# Side-chain swaps in a minibinder for a lipocalin-like protein

The target is a lipocalin-like domain-containing protein from Bacteroidota.

Target sequence: MKKIKALMVAFVMAGMTITSCSSDDSGAAPEITGKWNQTKTVVKIGNQSVTQKYTDNTDGCTKNYIEFAAANVYNDVVYFKQGGNCQESAAEPGTWSKVDKTLTITNGGQLSGIYEVSKLSGSALELKTQNNDGGINSTTTIYFSKAK

Starting binder sequence: QFPSFFNIQIIMIMIIILLKIIRKKNRKNRKGRRSRKILKAIVALIERLLKAFGFDFEINFDDDDD

The predicted pose of the binder on its target:
Amino acid sequence: MKKIKALMVAFVMAGMTITSCSSDDSGAAPEITGKWNQTKTVVKIGNQSVTQKYTDNTDGCTKNYIEFAAANVYNDVVYFKQGGNCQESAAEPGTWSKVDKTLTITNGGQLSGIYEVSKLSGSALELKTQNNDGGINSTTTIYFSKAK
Amino acid sequence: QFPSFFNIQIIMIMIIILLKIIRKKNRKNRKGRRSRKILKAIVALIERLLKAFGFDFEINFDDDDD
């Protein structure tokens, strides 16, 4: 584990030392910023798991989303139909910060906490957290797909 | 207070713990294919009950030890 991880880091660093001077480093690297739709949550203890599937806004409204916005603003937006019209309900904004693969959401309601970003691509985001409530070790993974 | 008394994640953990207790008791009384059949029936019953209360859960629980 240790030697292999060091080699992978060295390989990436060597690739990045190309002399190209660029203020635009927006290559193909996926970014966490933007809007995300939650798709499922998985809780695992040992080999056993329970999955909660999310199906929202079958009433024709736009899907709910969370947002990692500029200036580290975190938004949580819900849509619902009232009187035949779709209404938007946005929670009070929270904040987010990401250092390497560690994401922290503060004042973000039910998603507040510290997560490992275990997957990030142009279309998918997975946030993982460990828990030890009552001496029971569990892993929760929250799955998202890119909105818009 | 906050809008939710029950964290859905806590409910999901409790389901796994409950199933571990049921599996242990079921193994004491029954073995092999019969134990697996009864455990699968209990899991299916729990899934149906939870869906009736509005929880769309998929339970992946088998007769193996962790």

All structures and binding effects here are computed, not measured, and may be mistaken.

## 1. Q9R+K20R

On the binder's helix, Gln9 rests against target Thr140, while Lys20 only grazes target Ile45 and Gln48. After Q9R+K20R, does binding go down?

Prediction: No, it goes up, and this becomes the best design so far.

The binder shifts. Arg9 meets target Asn131 and forms a salt bridge with Asp133, while Arg20 hydrogen-bonds to target Gln48 and the Ile45 backbone. Arginine's long reach and multiple hydrogen-bond donors probably suit both sites, though either swap could supply the gain.

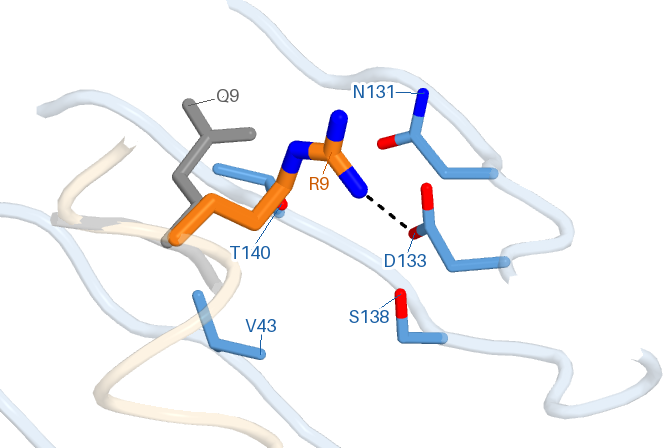
Q9R near target Asn131, Asp133 and Thr140, with the old binder overlaid on the new pose: old side chain gray, new one orange, target residues blue. Here and below, any dashes link polar atoms that lie close in one sampled model; only those that persist from model to model count as bonds in the text.

## 2. F57I+I59Y

In the binder's strand, Phe57 lies against target Val50 and Gln52, and Ile59 also touches Val50. Does F57I+I59Y do anything to binding?

Prediction: Yes, it weakens it greatly, so the swaps are dropped.

No reliable bound structure emerges. Shrinking one side chain while enlarging its neighbor may spoil the hydrophobic fit around Val50.

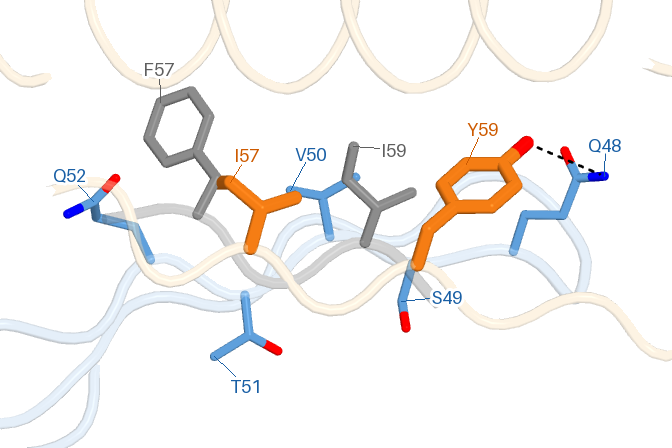
F57I+I59Y near target Val50, Thr51 and Gln52.

## 3. R9I+E58H

Binder Arg9 touches target Asn131 and pairs with Asp133; binder Glu58 makes a backbone hydrogen bond with target Thr51. What's the binding verdict on R9I+E58H?

Prediction: Unfavorable, with much weaker binding. Neither swap is kept.

The model cannot place the binder with confidence. Histidine could still make the backbone bond, but isoleucine cannot form a salt bridge, making R9I the likelier cause.

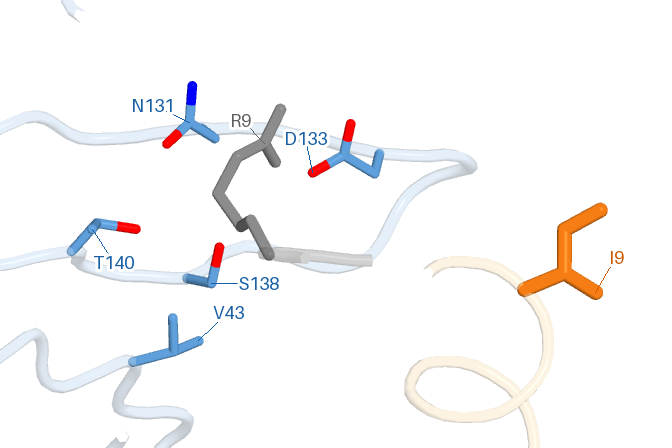
R9I overlaid on the earlier pose, near target Asn131 and Asp133.

## 4. R23Y+F61D

Binder Arg23, on the helix, brushes target Gln48, and binder Phe61, in a loop, rests against it. After R23Y+F61D, does binding go down?

Prediction: Yes, sharply, and the variant is set aside.

Its placement is uncertain. Small, charged aspartate may be a poor substitute for the broad ring covering Gln48, although Tyr23 could also contribute.

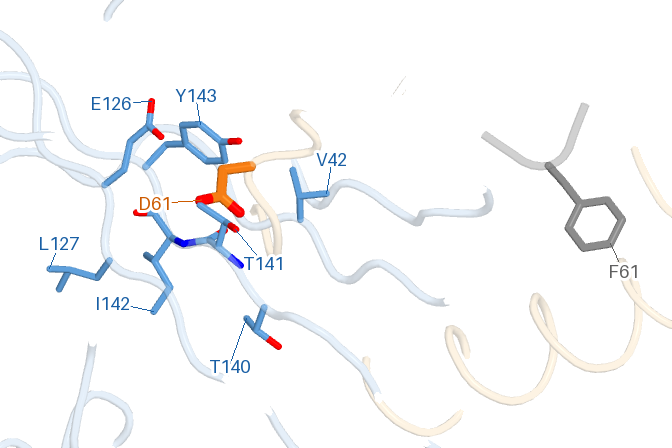
F61D overlaid on the earlier pose, with target Val42, Thr140 and Ile142 among the residues shown.

## 5. R9W+D56E

Binder Arg9 contacts target Asn131 and Asp133. Binder Asp56 leans on target Lys53, and their backbones share a hydrogen bond. Does R9W+D56E affect binding at all?

Prediction: Yes, it weakens it severely. Both swaps are discarded.

There is no dependable pose to inspect. D56E preserves charge, so suspicion falls mainly on tryptophan, which is bulky and offers Asp133 no positive partner.

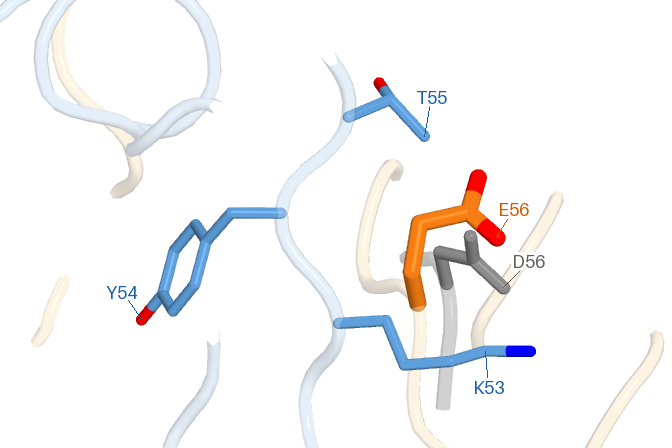
D56E overlaid on the earlier pose, beside target Lys53, Tyr54 and Thr55.

## 6. I17M+R20Q

Binder Ile17 touches target Ile136, and binder Arg20 hydrogen-bonds to target Gln48 and the Ile45 backbone. What's the binding verdict on I17M+R20Q?

Prediction: Strongly unfavorable, so the best design so far stands.

Met17 still reaches Ile136, but Gln20 only skims Ile45 and Gln48. The missing hydrogen bonds plausibly explain the loss, with glutamine too short to stand in fully for arginine.

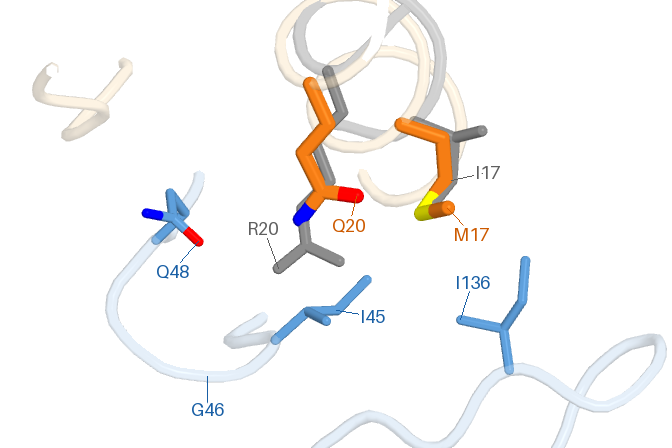
I17M+R20Q near target Ile45, Gln48 and Ile136.

## 7. R9I+F57Q

Binder Arg9 sits against target Asn131 and Asp133, and binder Phe57 covers target Val50 and Gln52. After R9I+F57Q, does binding go down?

Prediction: Yes, by a wide margin. Neither swap goes forward.

No convincing complex forms in the model. One swap removes the charge facing Asp133 and the other puts a polar group beside hydrophobic Val50; either could be costly.

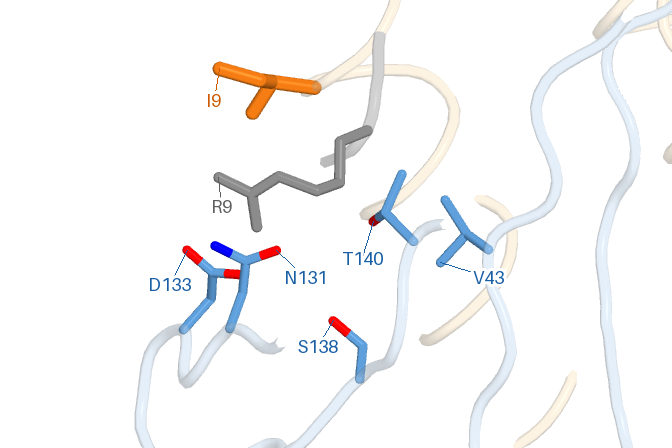
R9I overlaid on the earlier pose, near target Val43, Asn131 and Asp133.

## 8. N26L+D62P

In the best design so far, neither Asn26 on the helix nor Asp62 in the loop after the strand touches the target consistently. Does N26L+D62P do anything to binding?

Prediction: Yes, it strengthens it. This is now the best design so far, with Arg9 and Arg20 retained.

Pro62 settles against target Asn47 and Gln48, and binder Ile13 gains contact with target Asp133. Proline may help by adding packing and stiffening the loop. Leu26 makes no lasting contact, but could help by stabilizing the helix.

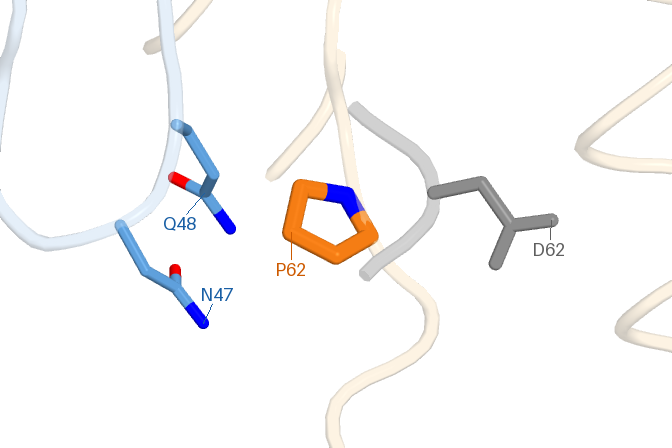
D62P beside target Asn47 and Gln48.

## 9. M12L+F55D

Binder Met12 stretches across target Val43, Val50, Thr51 and Gln52; binder Phe55 has no regular target partner. What's the binding verdict on M12L+F55D?

Prediction: Unfavorable, with far weaker binding. The variant is dropped.

The binder has no well-defined pose. Branched leucine may fit this patch less well than flexible methionine, or the charge at position 55 may disturb the binder's own fold.

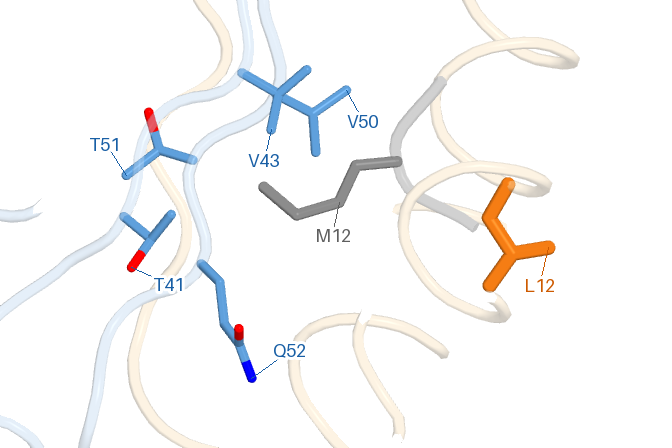
M12L overlaid on the earlier pose, near target Val43, Val50, Thr51 and Gln52.

## 10. S4M+F57L

Binder Ser4 grazes target Gln110, and binder Phe57 lies on target Val50 and Gln52. After S4M+F57L, does binding go down?

Prediction: No, it stays about level, and the swaps are not adopted.

Met4 finds no stable partner, while Leu57 keeps both of phenylalanine's contacts. Position 57 apparently needs no aromatic ring, which suggests that variant 2 suffers from isoleucine's shape or from Tyr59.

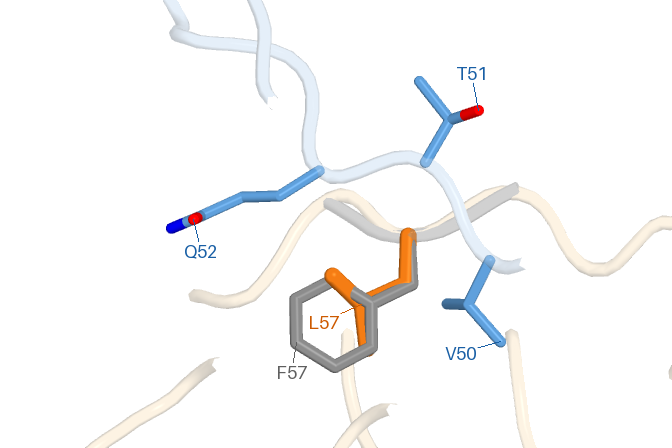
F57L beside target Val50, Thr51 and Gln52.

## 11. F2G+E58D

Binder Phe2 has no lasting target contact. Binder Glu58 bonds backbone to backbone with target Thr51 and now also forms a salt bridge with Lys53. Does F2G+E58D affect binding at all?

Prediction: Not really, it's neutral. The best design so far is unchanged.

Gly2 makes no steady contact either. The shorter Asp58 loses Lys53 but keeps the backbone bond, suggesting that this salt bridge is dispensable.

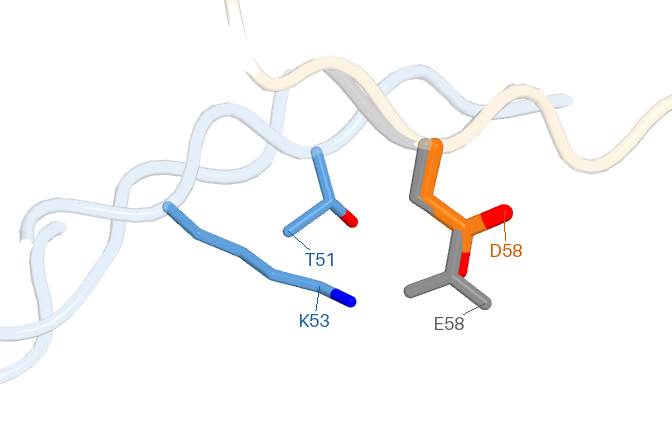
E58D beside target Thr51 and Lys53.

## 12. R9I+I13V

Binder Arg9 now touches target Val43 as well as Asn131 and Asp133. Binder Ile13 nestles among target Ile45, Asp133, Ile136 and Ser138. What's the binding verdict on R9I+I13V?

Prediction: Very unfavorable, and both swaps are rejected.

The model settles on no trustworthy arrangement. Smaller valine may leave a gap, but R9I has now accompanied large predicted losses with different partners, which points toward position 9.

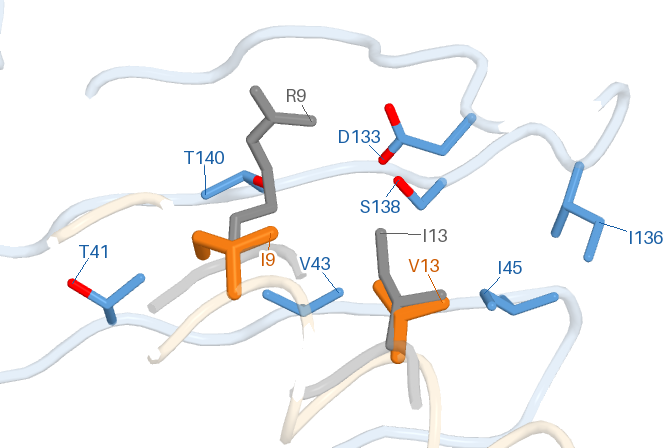
R9I+I13V near target Ile45, Asp133, Ile136 and Ser138.

## 13. I8P+R9E

Binder Ile8 only brushes target Gln52, while binder Arg9 contacts target Val43, Asn131 and Asp133. After I8P+R9E, does binding go down?

Prediction: Yes, it goes down, so the swaps are left behind.

Pro8 rests on Gln52 and Glu9 on target Val43 and Thr140. The salt bridge disappears, and binder Ile10 and Ile13 also lose Asp133. Charge repulsion or a proline-strained helix could be responsible. Yet the predicted loss is milder than with Ile9 or Trp9, so charge alone is unlikely to explain this position.

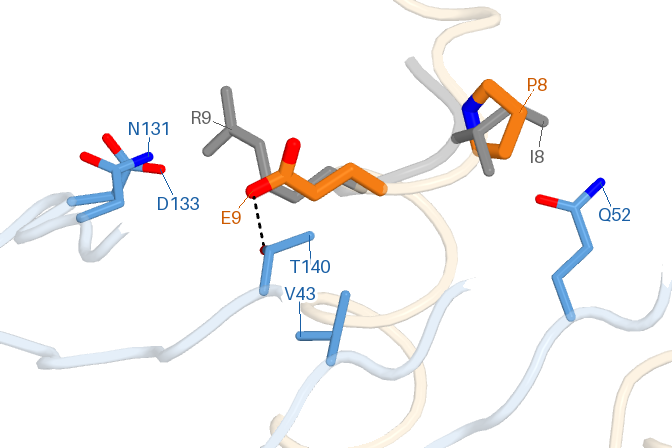
I8P+R9E near target Val43, Gln52, Asp133 and Thr140.

## 14. R9P+R20Y

Binder Arg9 forms the salt bridge with target Asp133, and binder Arg20 hydrogen-bonds to target Ile45 and Gln48. Does R9P+R20Y do anything to binding?

Prediction: Yes, it weakens it drastically. Both arginines stay.

Pro9 touches just target Thr140, Tyr20 has no consistent partner, and binder Ile13 loses target Asp133 and Ile136. Removing both polar anchors probably loosens the helix, and proline may distort it too.

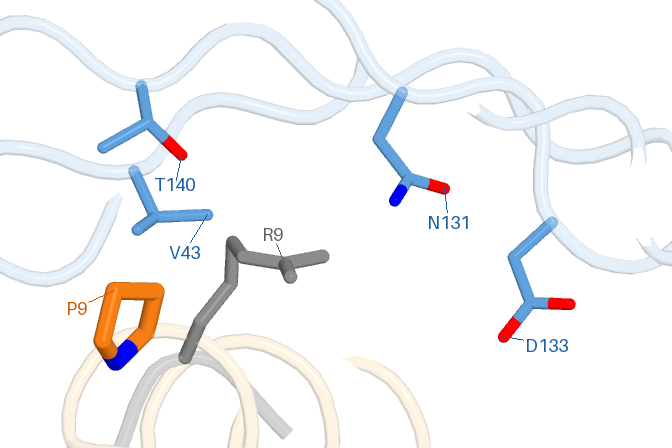
R9P near target Val43, Asn131, Asp133 and Thr140.

## 15. F2P+I8Q

Binder Phe2 makes no regular contact, and binder Ile8 sits at the fringe of target Gln52. What's the binding verdict on F2P+I8Q?

Prediction: Indifferent, with no real change. The swaps are not carried forward.

Pro2 still lacks a partner, Gln8 lies against Gln52, and binder Asp56 stops packing against target Lys53. Both swapped positions seem peripheral enough to accept different chemistry.

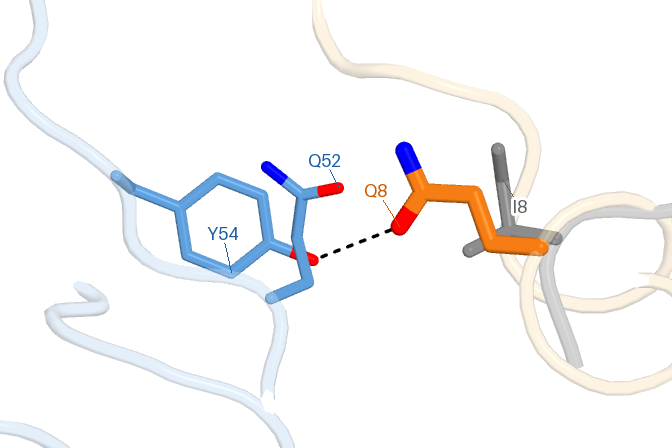
I8Q beside target Gln52 and Tyr54.

## 16. F5T+I59N

Binder Phe5 leans on target Gln110, and binder Ile59 on target Val50. After F5T+I59N, does binding go down?

Prediction: Yes, steeply, and the variant is discarded.

Its bound position cannot be established. Both swaps trade hydrophobic side chains for polar ones, and asparagine in particular is likely a poor match for Val50 and for a strand.

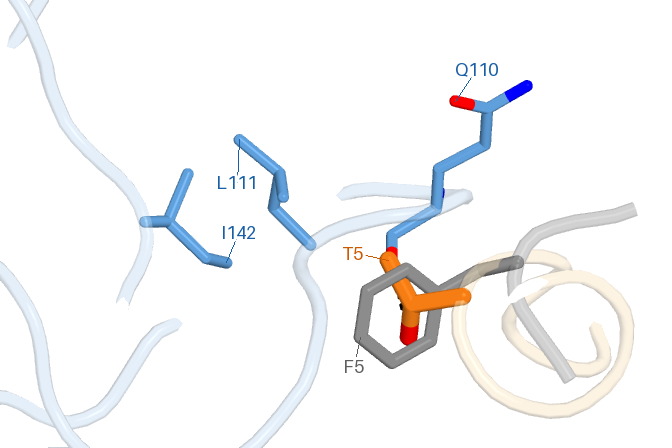
F5T near target Gln110, Leu111 and Ile142.

## 17. I15H+I17P

In the binder's helix, Ile15 meets target Val50 and Ile17 meets target Ile136. Does I15H+I17P affect binding at all?

Prediction: Yes, it weakens it greatly. Both isoleucines are retained.

No credible pose results. Proline lacks the backbone hydrogen needed in mid-helix and may kink the binding face, while histidine is probably too polar for Val50.

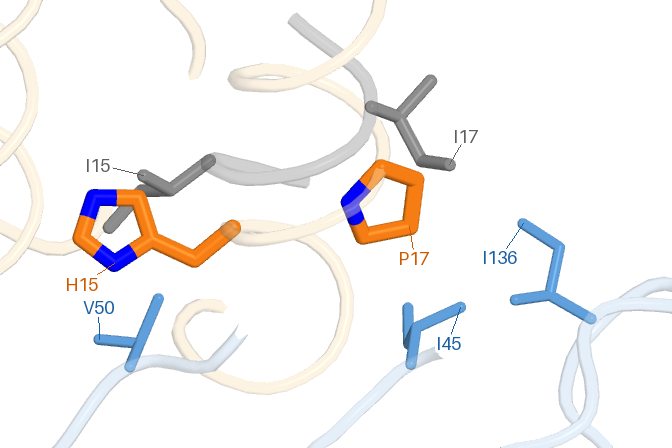
I15H+I17P overlaid on the earlier pose, near target Ile45, Val50 and Ile136.

## 18. F5M+R20L

Binder Phe5 touches target Gln110, and binder Arg20 bonds to target Gln48 and the Ile45 backbone. What's the binding verdict on F5M+R20L?

Prediction: Unfavorable, with weaker binding. Neither swap is adopted.

Met5 contacts target Ile142 instead, and Leu20 merely skims Gln48. Leucine's side chain cannot make arginine's hydrogen bonds, a likely cost that the new methionine contact may partly offset.

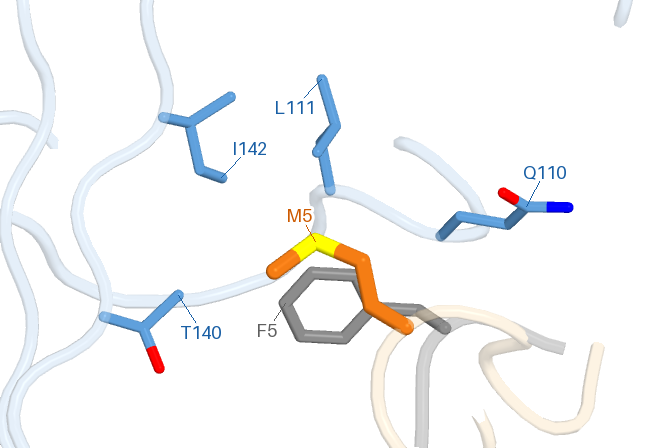
F5M near target Gln110, Thr140 and Ile142.

## 19. R20Q+I59L

Binder Arg20 hydrogen-bonds to target Ile45 and Gln48, while binder Ile59 rests on target Val50. After R20Q+I59L, does binding go down?

Prediction: Yes, a long way, so the swaps are dropped.

Leu59 keeps Val50. Gln20 bonds to Gln48 but misses the Ile45 backbone; binder Ile13 loses target Ile45 and Asp133, and binder Ile16 loses Gln48. Together with variant 6, this suggests that glutamine holds the helix less well than arginine, though Leu59 may share the blame.

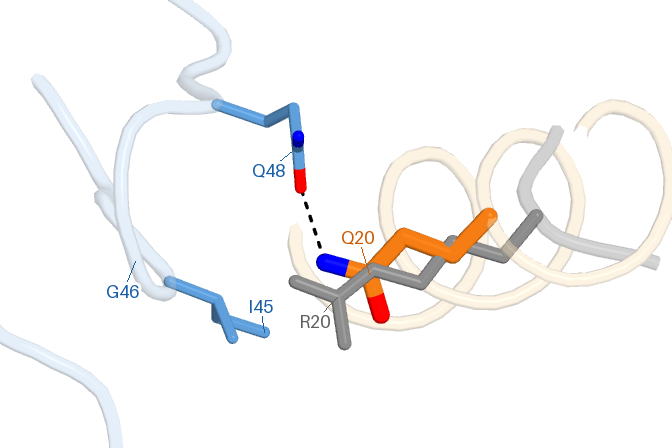
R20Q near target Ile45, Gly46 and Gln48.

## The best design overall

Variant 8, carrying Q9R+K20R+N26L+D62P, is the best overall. It is predicted to bind far better than the starting design, with a confidently modelled interface.

Final binder sequence: QFPSFFNIRIIMIMIIILLRIIRKKLRKNRKGRRSRKILKAIVALIERLLKAFGFDFEINFPDDDD

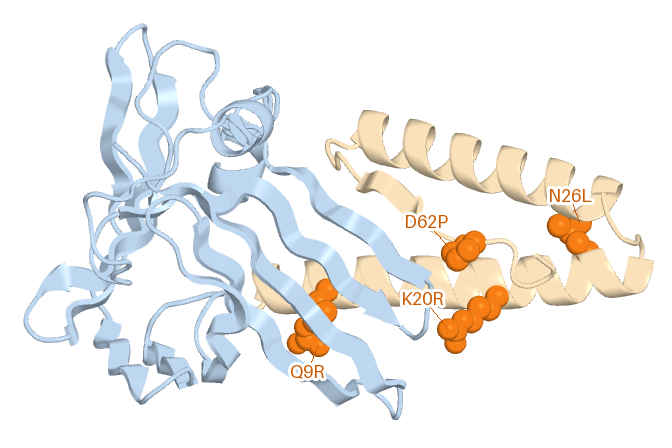
The final complex, with the target pale blue, the binder pale orange and the side chains changed from the start as orange spheres.

## What this target wants from a binder

The predictions favor a hydrophobic helix face flanked by arginines. Binder Arg9 pairs with target Asp133, and binder Arg20 hydrogen-bonds to target Gln48 and the Ile45 backbone. Between them, binder Met12, Ile13, Ile15, Ile16 and Ile17 cover a patch built around target Val43, Ile45, Val50 and Ile136.

Alongside the helix, binder residues 56, 58 and 60 pair their backbone with target Lys53, Thr51 and Ser49. The models favor hydrophobic side chains facing Val50: phenylalanine or leucine at binder position 57, and isoleucine at 59. Binder Phe61 and Pro62 then cover target Gln48. Binder positions 2, 4 and 8 look tolerant, and aspartate serves at 58.

The predictions argue against replacing either arginine, putting proline inside the helix, placing polar groups against Val50, or reshaping the side chains at binder positions 12 and 13. Because every variant pairs its swaps, these lessons about single positions remain inferences.